Interviewer: The target is a bacterial PD(D/E)XK endonuclease domain-containing protein, with this sequence: MGNIGLYYVSYRLSQLGWNVMPTARNAKGIDLIAYSLEGPSYVGIQVKSLSKRNAVPLGTNLNKITGDYWVIVYRVVDNPVAFVMTPNEVKQLATRTERSNRVSYWLEPKHYDVDQFRGVWCRIKAQ

The starting design is a 92-residue minibinder: SSEYEKKVKAAKDTITKVAEFLKSNDSSNPDDLEKAIETLEDLMQFLFEIKDEVEENGDGSSEEGKAIKDIIEDLLEMIMELIEALEDMLEQ

Here is the predicted structure of the unmutated complex.
């Protein structure tokens, strides 16, 4: 499941001329590094792969949401649909729940499955 | 009202089975851990849809609607904890 999403995102970025490589095992927060031979800059991308149009658990601390871009892909096996967001957009649109001193964050489909983010690979740019 | 209660109880039963899976066996193959995560993600979305349905139908301010939303938030917290535990096990 997760590997298929990484290959899909890598394929789409390669179509745009990016060189793409996966990060090392245990390199949390960034799944892919994309770079251009035109300059020294690189782009760190986190990929969230889902079998269905589901909410994404974001954990309990929004400060752990890092990288340059977040790409969500659902129906990753048969009919992938991708959403290109930034960490700031993810944090801004997170749904907060709280129970007994515990706070959890979620990114719901109603907030990410919108035209602004859907299939907009051109949003991904070097600094 | 009893329709919401049946749906939420079914979700709770499934969440409980995942929790028992973690407690009774330390580790399983990665495929079983990933299937457990996918199950929890499906339940998470199901619970959000129930919560939205309660709000849209105007039941959100009733005592029954408030009780259902409270239970959903408890279950969502359990789901978050279980997903984090399962992901930690996959990294080992």

Where do they meet?

Designer: Binder helices 2 and 3 lie across the target's strands and loops. M44, F48, L76, M80 and I83 cover a patch formed by target A55, P57, G59 and W106. Around it, acidic binder residues pair with target K52, R99, R102 and K110. All structures and binding effects here are computed, and none is measured.

Interviewer: The first step edits the binder with M80V+E81D. What happens?

Designer: It is predicted to bind far worse, so the starting design remains the current lead. Both side chains in helix 3 get shorter. M80 rests on target P57, G59 and W106, and E81 forms a salt bridge with target R102. Lost reach could be the problem, but the variant has no reliable pose to confirm that.

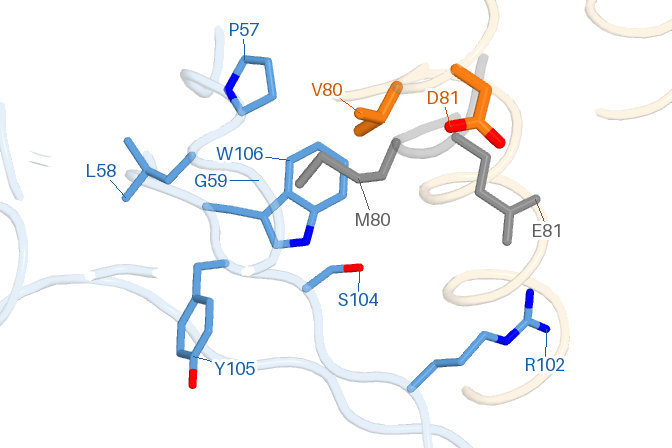
M80V+E81D near target P57, G59, R102 and W106, with old side chains gray, new ones orange and target residues blue. Here and below, any dashes link polar atoms that lie close in one sampled model; the text counts only contacts that most of the models share.

Interviewer: What about F48L+K51R+E77Y+M80Q?

Designer: That ranks far better and becomes the current lead. Q80 still lies against target P57 and G59, but its amide adds hydrogen bonds to S104 and the backbone of G59 and Y105. Y77 trades glutamate's hydrogen bond to target S104 for broad packing on T60, R102 and V103. In helix 2, L48 keeps target W106 while losing A55 and E108, and the previously uninvolved position 51 now grazes W106. Binder E84 gains a salt bridge to target K64, while those from binder D52 and E81 disappear. The new hydrogen bonds and aromatic packing plausibly help, though no edit is isolated.

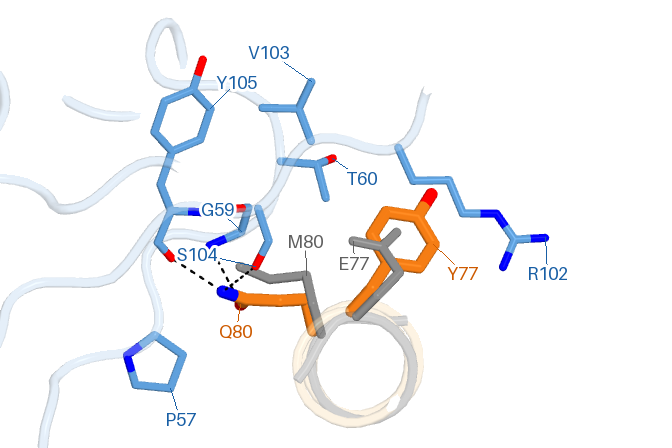
M80Q+E77Y beside target P57, G59, T60 and R102 through Y105.

Interviewer: From there, how does E34K+L48F+E73M+E84F fare?

Designer: It ranks about the same, and the current lead stays. In a shifted pose, F48 regains target A55 and E108, M73 settles against T97 and R99, and F84 covers P57 and G59 instead of pairing with K64. K34 loses contact with target M1. Added hydrophobic packing may offset the lost interactions.

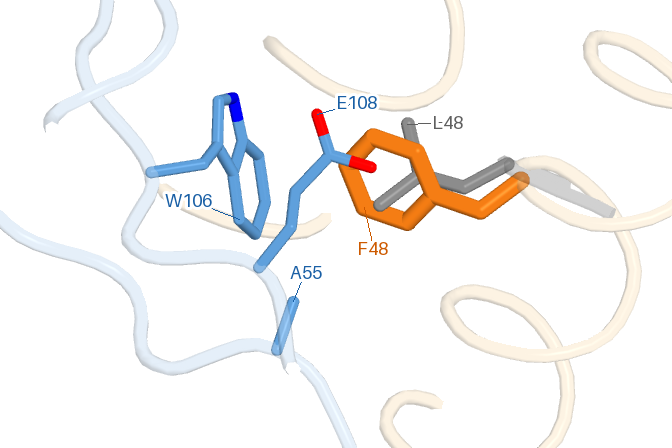
L48F with target A55, W106 and E108.

Interviewer: And E41I+D42A+Q80M+A85K?

Designer: The modelled interaction gets weaker. A42 gives up aspartate's salt bridge to target K52 and hydrogen bond to N54. M80 fills the space by target P57 and G59 but cannot make glutamine's hydrogen bonds. I41 retains packing on target L50 and P57, and position 85 stays out of contact. The polar losses are the likely cost.

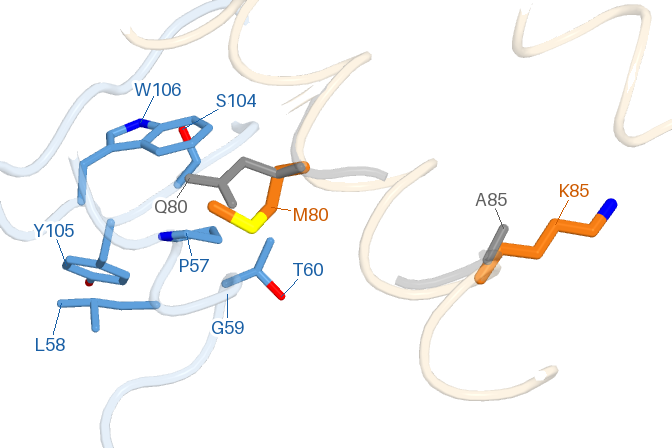
Q80M+A85K, with target P57 through T60 and S104 through W106.

Interviewer: E38Q+E84D makes two conservative edits. What follows?

Designer: It ranks far worse. Q38 loses the hydrogen bond to target S51. The shorter D84 bonds to target T60 and no longer forms the salt bridge with K64. The pose moves, also separating binder D42 from target K52, so both charge and reach may matter at these edges.

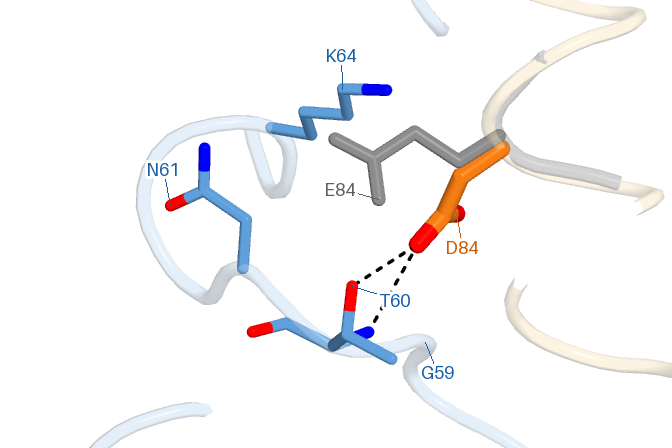
E84D near target T60 and K64, with the old binder laid onto the new pose.

Interviewer: How about E34Q+E73D+D74N+E91S?

Designer: Those edits are expected to hurt. Neutral N74 only brushes target R99, where aspartate makes a salt bridge, which may explain the decline. Q34 also leaves target M1, and binder E38 loses its bond to target S51. D73 rests on target T97, while position 91 remains peripheral.

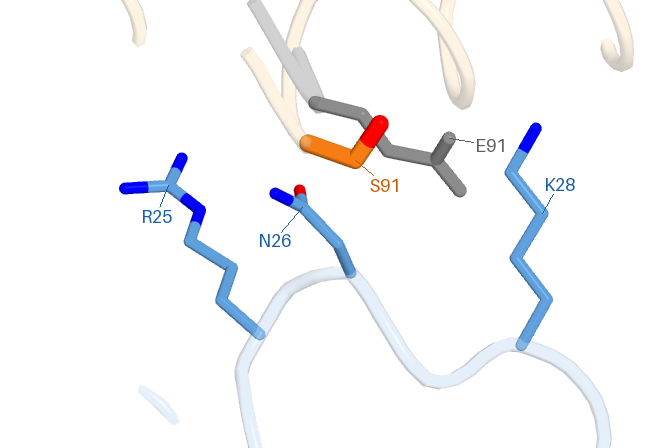
E91S beside target R25, N26 and K28.

Interviewer: What does R51K+D52E+D70E+Q80E do?

Designer: It is predicted to bind far worse, with no dependable pose. The first three edits preserve charge, although D70E lengthens a side chain paired with target R99. Q80E replaces an amide with a carboxylate, which cannot donate hydrogen bonds and is costly to bury. That seems a poor match for the target backbone at G59 and Y105, but it is only one suspect.

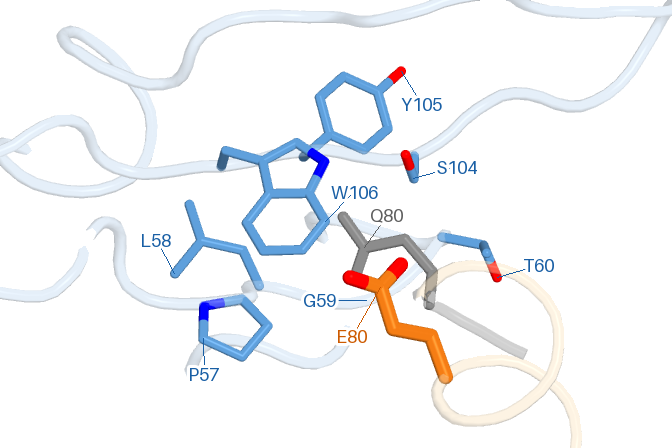
Q80E among target P57, G59, S104, Y105 and W106.

Interviewer: Suppose the step is E38K+E41D+Y77F+E91R.

Designer: The design ranks far worse. K38 loses target S51, and D41 loses L50 and P57. The binder shifts toward target R25, with R91 against N26 and K28, and binder D42 leaves its partners. F77 still packs extensively, including on target R102 and V103, so I suspect the helix 2 edits more than the missing hydroxyl.

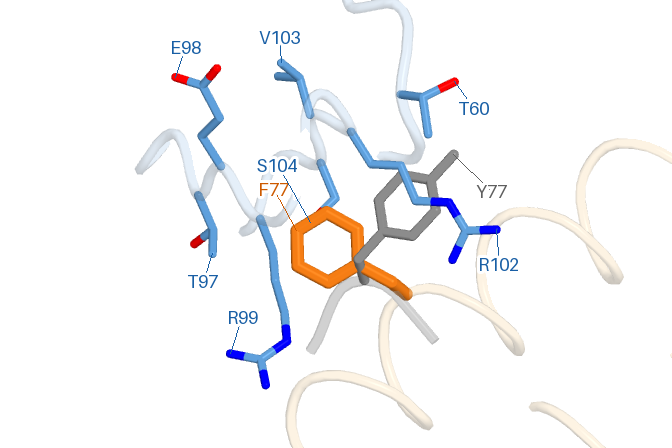
Y77F with target T60, T97 through R99 and R102 through S104.

Interviewer: What comes of D42N+Q45E+L48A+R51Q, all in helix 2?

Designer: The modelled interaction gets much weaker, and the placement is uncertain. In the current lead, D42 pairs with target K52, Q45 hydrogen-bonds to the backbone of target A55, and L48 lies on target W106. These edits remove, respectively, a charge, a donor and hydrophobic bulk, and any of those losses could contribute.

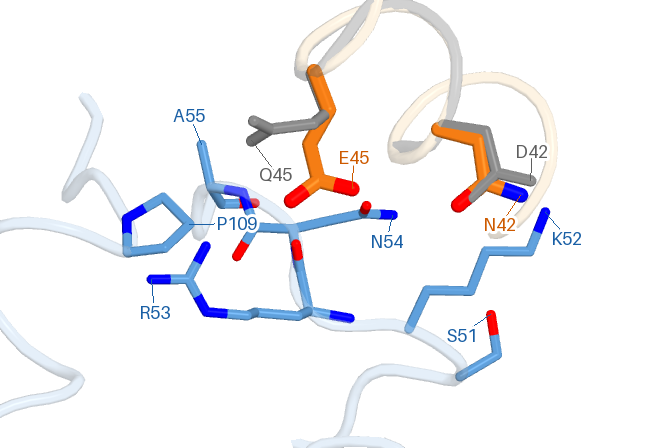
Q45E+D42N near target K52, N54 and A55, with the variant laid onto the earlier design's pose.

Interviewer: And with E41Q+D42N+Q45L+R51N?

Designer: This also ranks far worse, without a convincing pose. Leucine at 45 has no side-chain group to bond with the backbone of target A55, and N42 again lacks the charge for target K52. I infer that this loop needs polar partners, although the edits at 41 and 51 cloud the comparison.

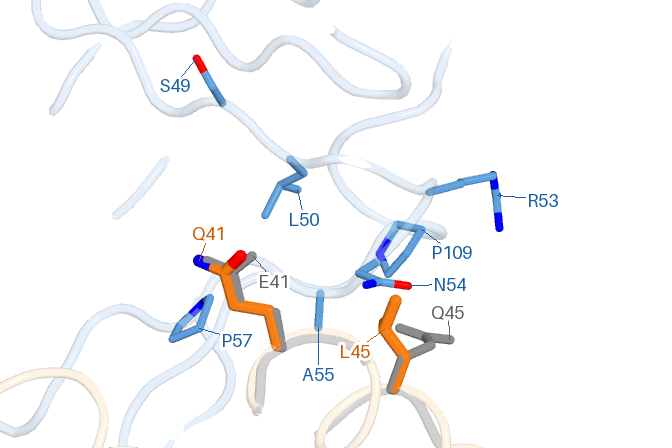
Q45L+E41Q near target L50, N54, A55 and P57, with the variant laid onto the earlier design's pose.

Interviewer: What is the prediction for D42T+D52R?

Designer: It is expected to hurt greatly. T42 makes no lasting contact, abandoning target K52 and N54. Binder D52 sits near the like-charged target E108, so reversing its charge might seem useful. Yet the pose shifts, and binder R52 ends up near target K52, another like charge.

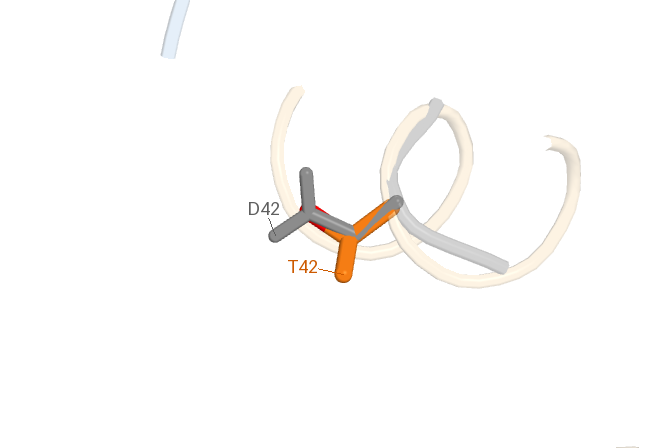
D42T, with the old binder laid onto the new pose and no target residue near enough to draw.

Interviewer: How does D52N+L76H+Q80T+E84Q compare?

Designer: It ranks worse. T80 touches target G59 and T60 but lacks glutamine's hydrogen bonds. H76 keeps target W106 and picks up a bond to the G59 backbone, Q84 reduces the K64 salt bridge to a hydrogen bond, and N52 skims R53 and N54. The pose shifts, and the replacements apparently fall short of what is lost.

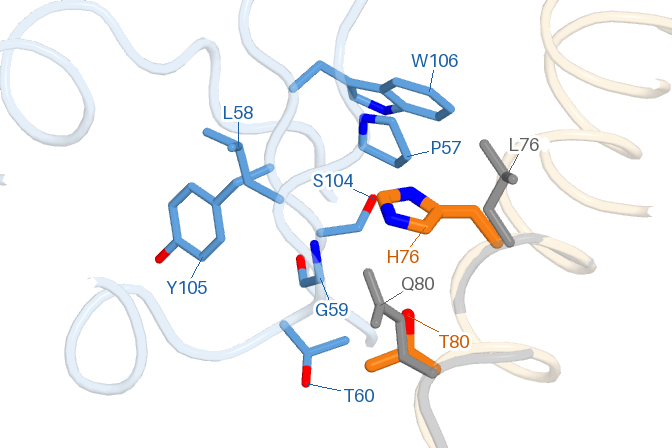
Q80T+L76H near target P57, G59, T60 and W106, with the old binder laid onto the new pose.

Interviewer: D42E+E91A keeps the acid at 42. How does it do?

Designer: It is predicted to bind far worse. E42 retains the salt bridge to target K52, but loses the packing against it and the hydrogen bond to N54. Position 91 hardly meets the target before or after. That suggests aspartate's length matters along with its charge, though E91A cannot be ruled out.

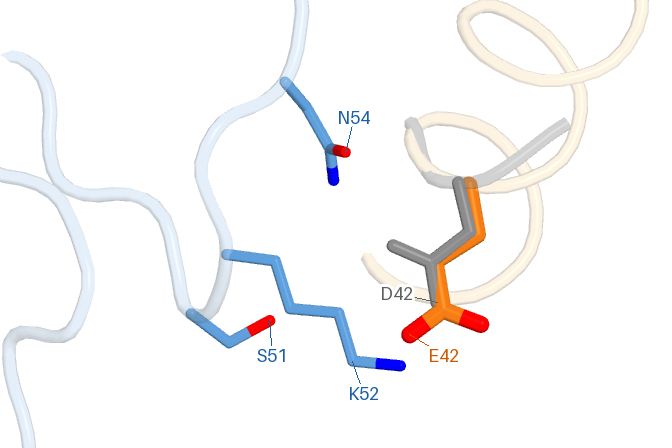
D42E beside target S51, K52 and N54.

Interviewer: What about E38D+Q45E+L48P+L76V?

Designer: The modelled interaction gets much weaker. In an altered pose, D38 leaves target S51 for R25, and E45 loses N54 and A55. P48 and V76 both still touch target W106, but proline inside a helix removes a backbone hydrogen bond and may distort helix 2.

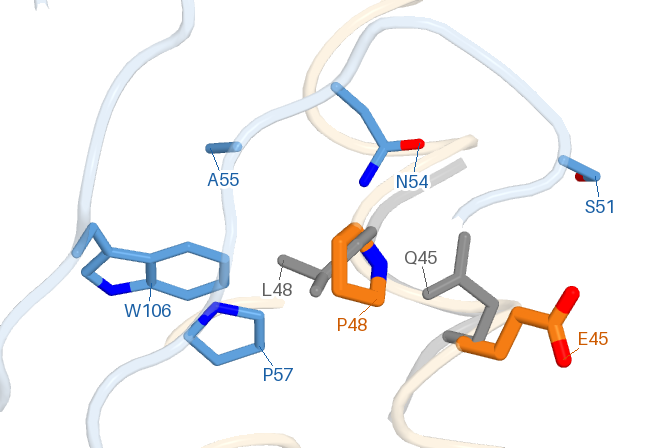
L48P+Q45E near target N54, A55, P57 and W106, with the old binder laid onto the new pose.

Interviewer: And R51Q+E73Q+E84Q+E91S?

Designer: That ranks far worse, and no pose is trustworthy. Every edit removes a charge. E84 has a salt bridge to target K64 to lose, but the other positions barely reach the target, so the contacts do not fully explain a drop this large.

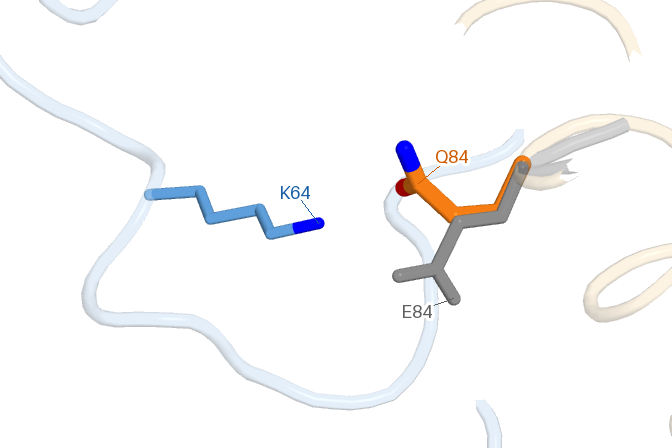
E84Q beside target K64, with the variant laid onto the earlier design's pose.

Interviewer: E38Y+D42Q+L48F+Y77W enlarges several side chains. What results?

Designer: It is expected to hurt badly, and the complex has no clear arrangement. The acids facing target S51 and K52 are gone, and tryptophan may crowd the surface at target T60, R102 and V103. F48 is a weaker suspect, since it appears in the variant that ties with the current lead.

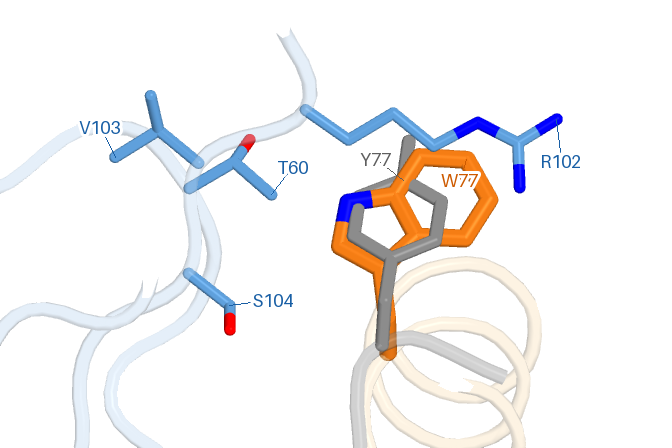
Y77W with target T60, R102, V103 and S104.

Interviewer: How does E41R+D42L+L76M+E84D turn out?

Designer: It ranks far worse. The binder moves, R41 trades packing on target L50 and P57 for a position near the positive K48, and L42 loses contact. M76 keeps target W106, while D84 again bonds to T60 without the K64 salt bridge. Poorer charge matching is a plausible cause.

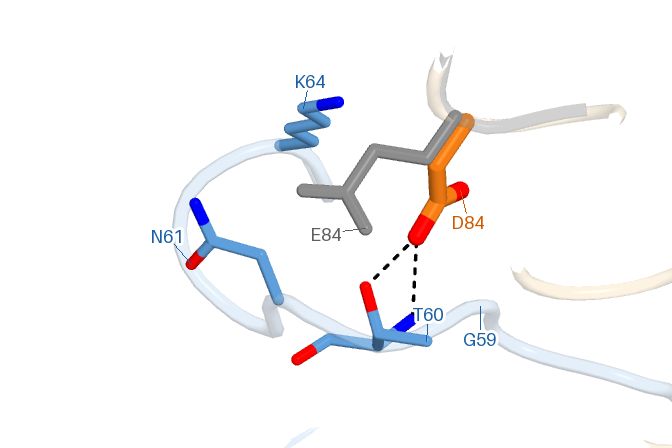
E84D near target G59, T60 and K64, with the old binder laid onto the new pose.

Interviewer: What happens with M44G+E56A?

Designer: It is predicted to bind better and becomes the current lead. M44 in helix 2 packs on target A55, P57 and W106, whereas G44 only grazes W106. Position 56 has no stable contact either way. Elsewhere, binder D52 regains target K110, E73 meets target E98 and L76 reaches target T97, while D70 loses a backbone hydrogen bond to target R99. Removing bulk may let the helices settle differently, but the contacts do not show which edit is responsible.

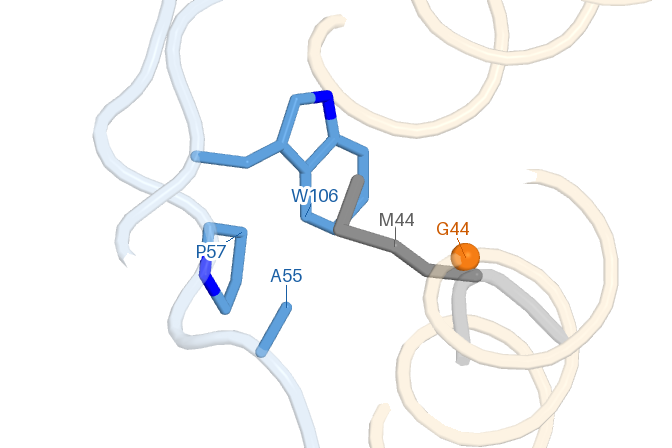
M44G beside target A55, P57 and W106.

Interviewer: Which design is best overall?

Designer: The one carrying M44G+F48L+K51R+E56A+E77Y+M80Q. It ranks far better than the start and has a confidently predicted interface. Its sequence is: SSEYEKKVKAAKDTITKVAEFLKSNDSSNPDDLEKAIETLEDLGQFLLEIRDEVEANGDGSSEEGKAIKDIIEDLLYMIQELIEALEDMLEQ

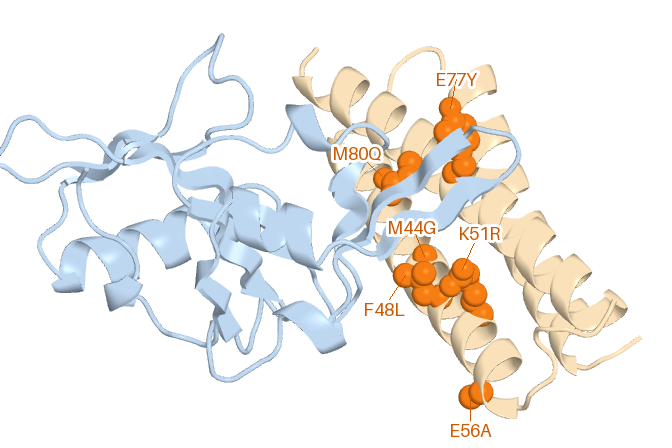
The whole final complex, with the target pale blue, the binder pale orange and side chains that differ from the start as orange spheres.

Interviewer: So what does this target want from a binder?

Designer: The predictions favor a mix of packing and well-placed polar groups. At the center, glutamine at binder position 80 bonds to target S104 and the backbone of G59 and Y105. Around it, hydrophobic L48, L76 and I79 cover target W106, I83 meets P57, and Y77 spreads over T60, R102 and V103. Position 44 need not be bulky.

Along helix 2, they favor aspartate at 42 for target K52 and N54, glutamine at 45 for the A55 backbone, and glutamates at 38 and 41 for S51 and the L50 and P57 surface. Every variant replacing D42 ranks lower, even with glutamate. Binder D70 and D74 pair with target R99, binder D52 with K110, and binder E84 with K64, although one variant with F84 holds level.

Since the edits come in groups, these preferences are inferences. The predictions argue against stripping or reversing the contacting acids, shortening E84, putting proline into helix 2, and giving up the amides at 45 and 80.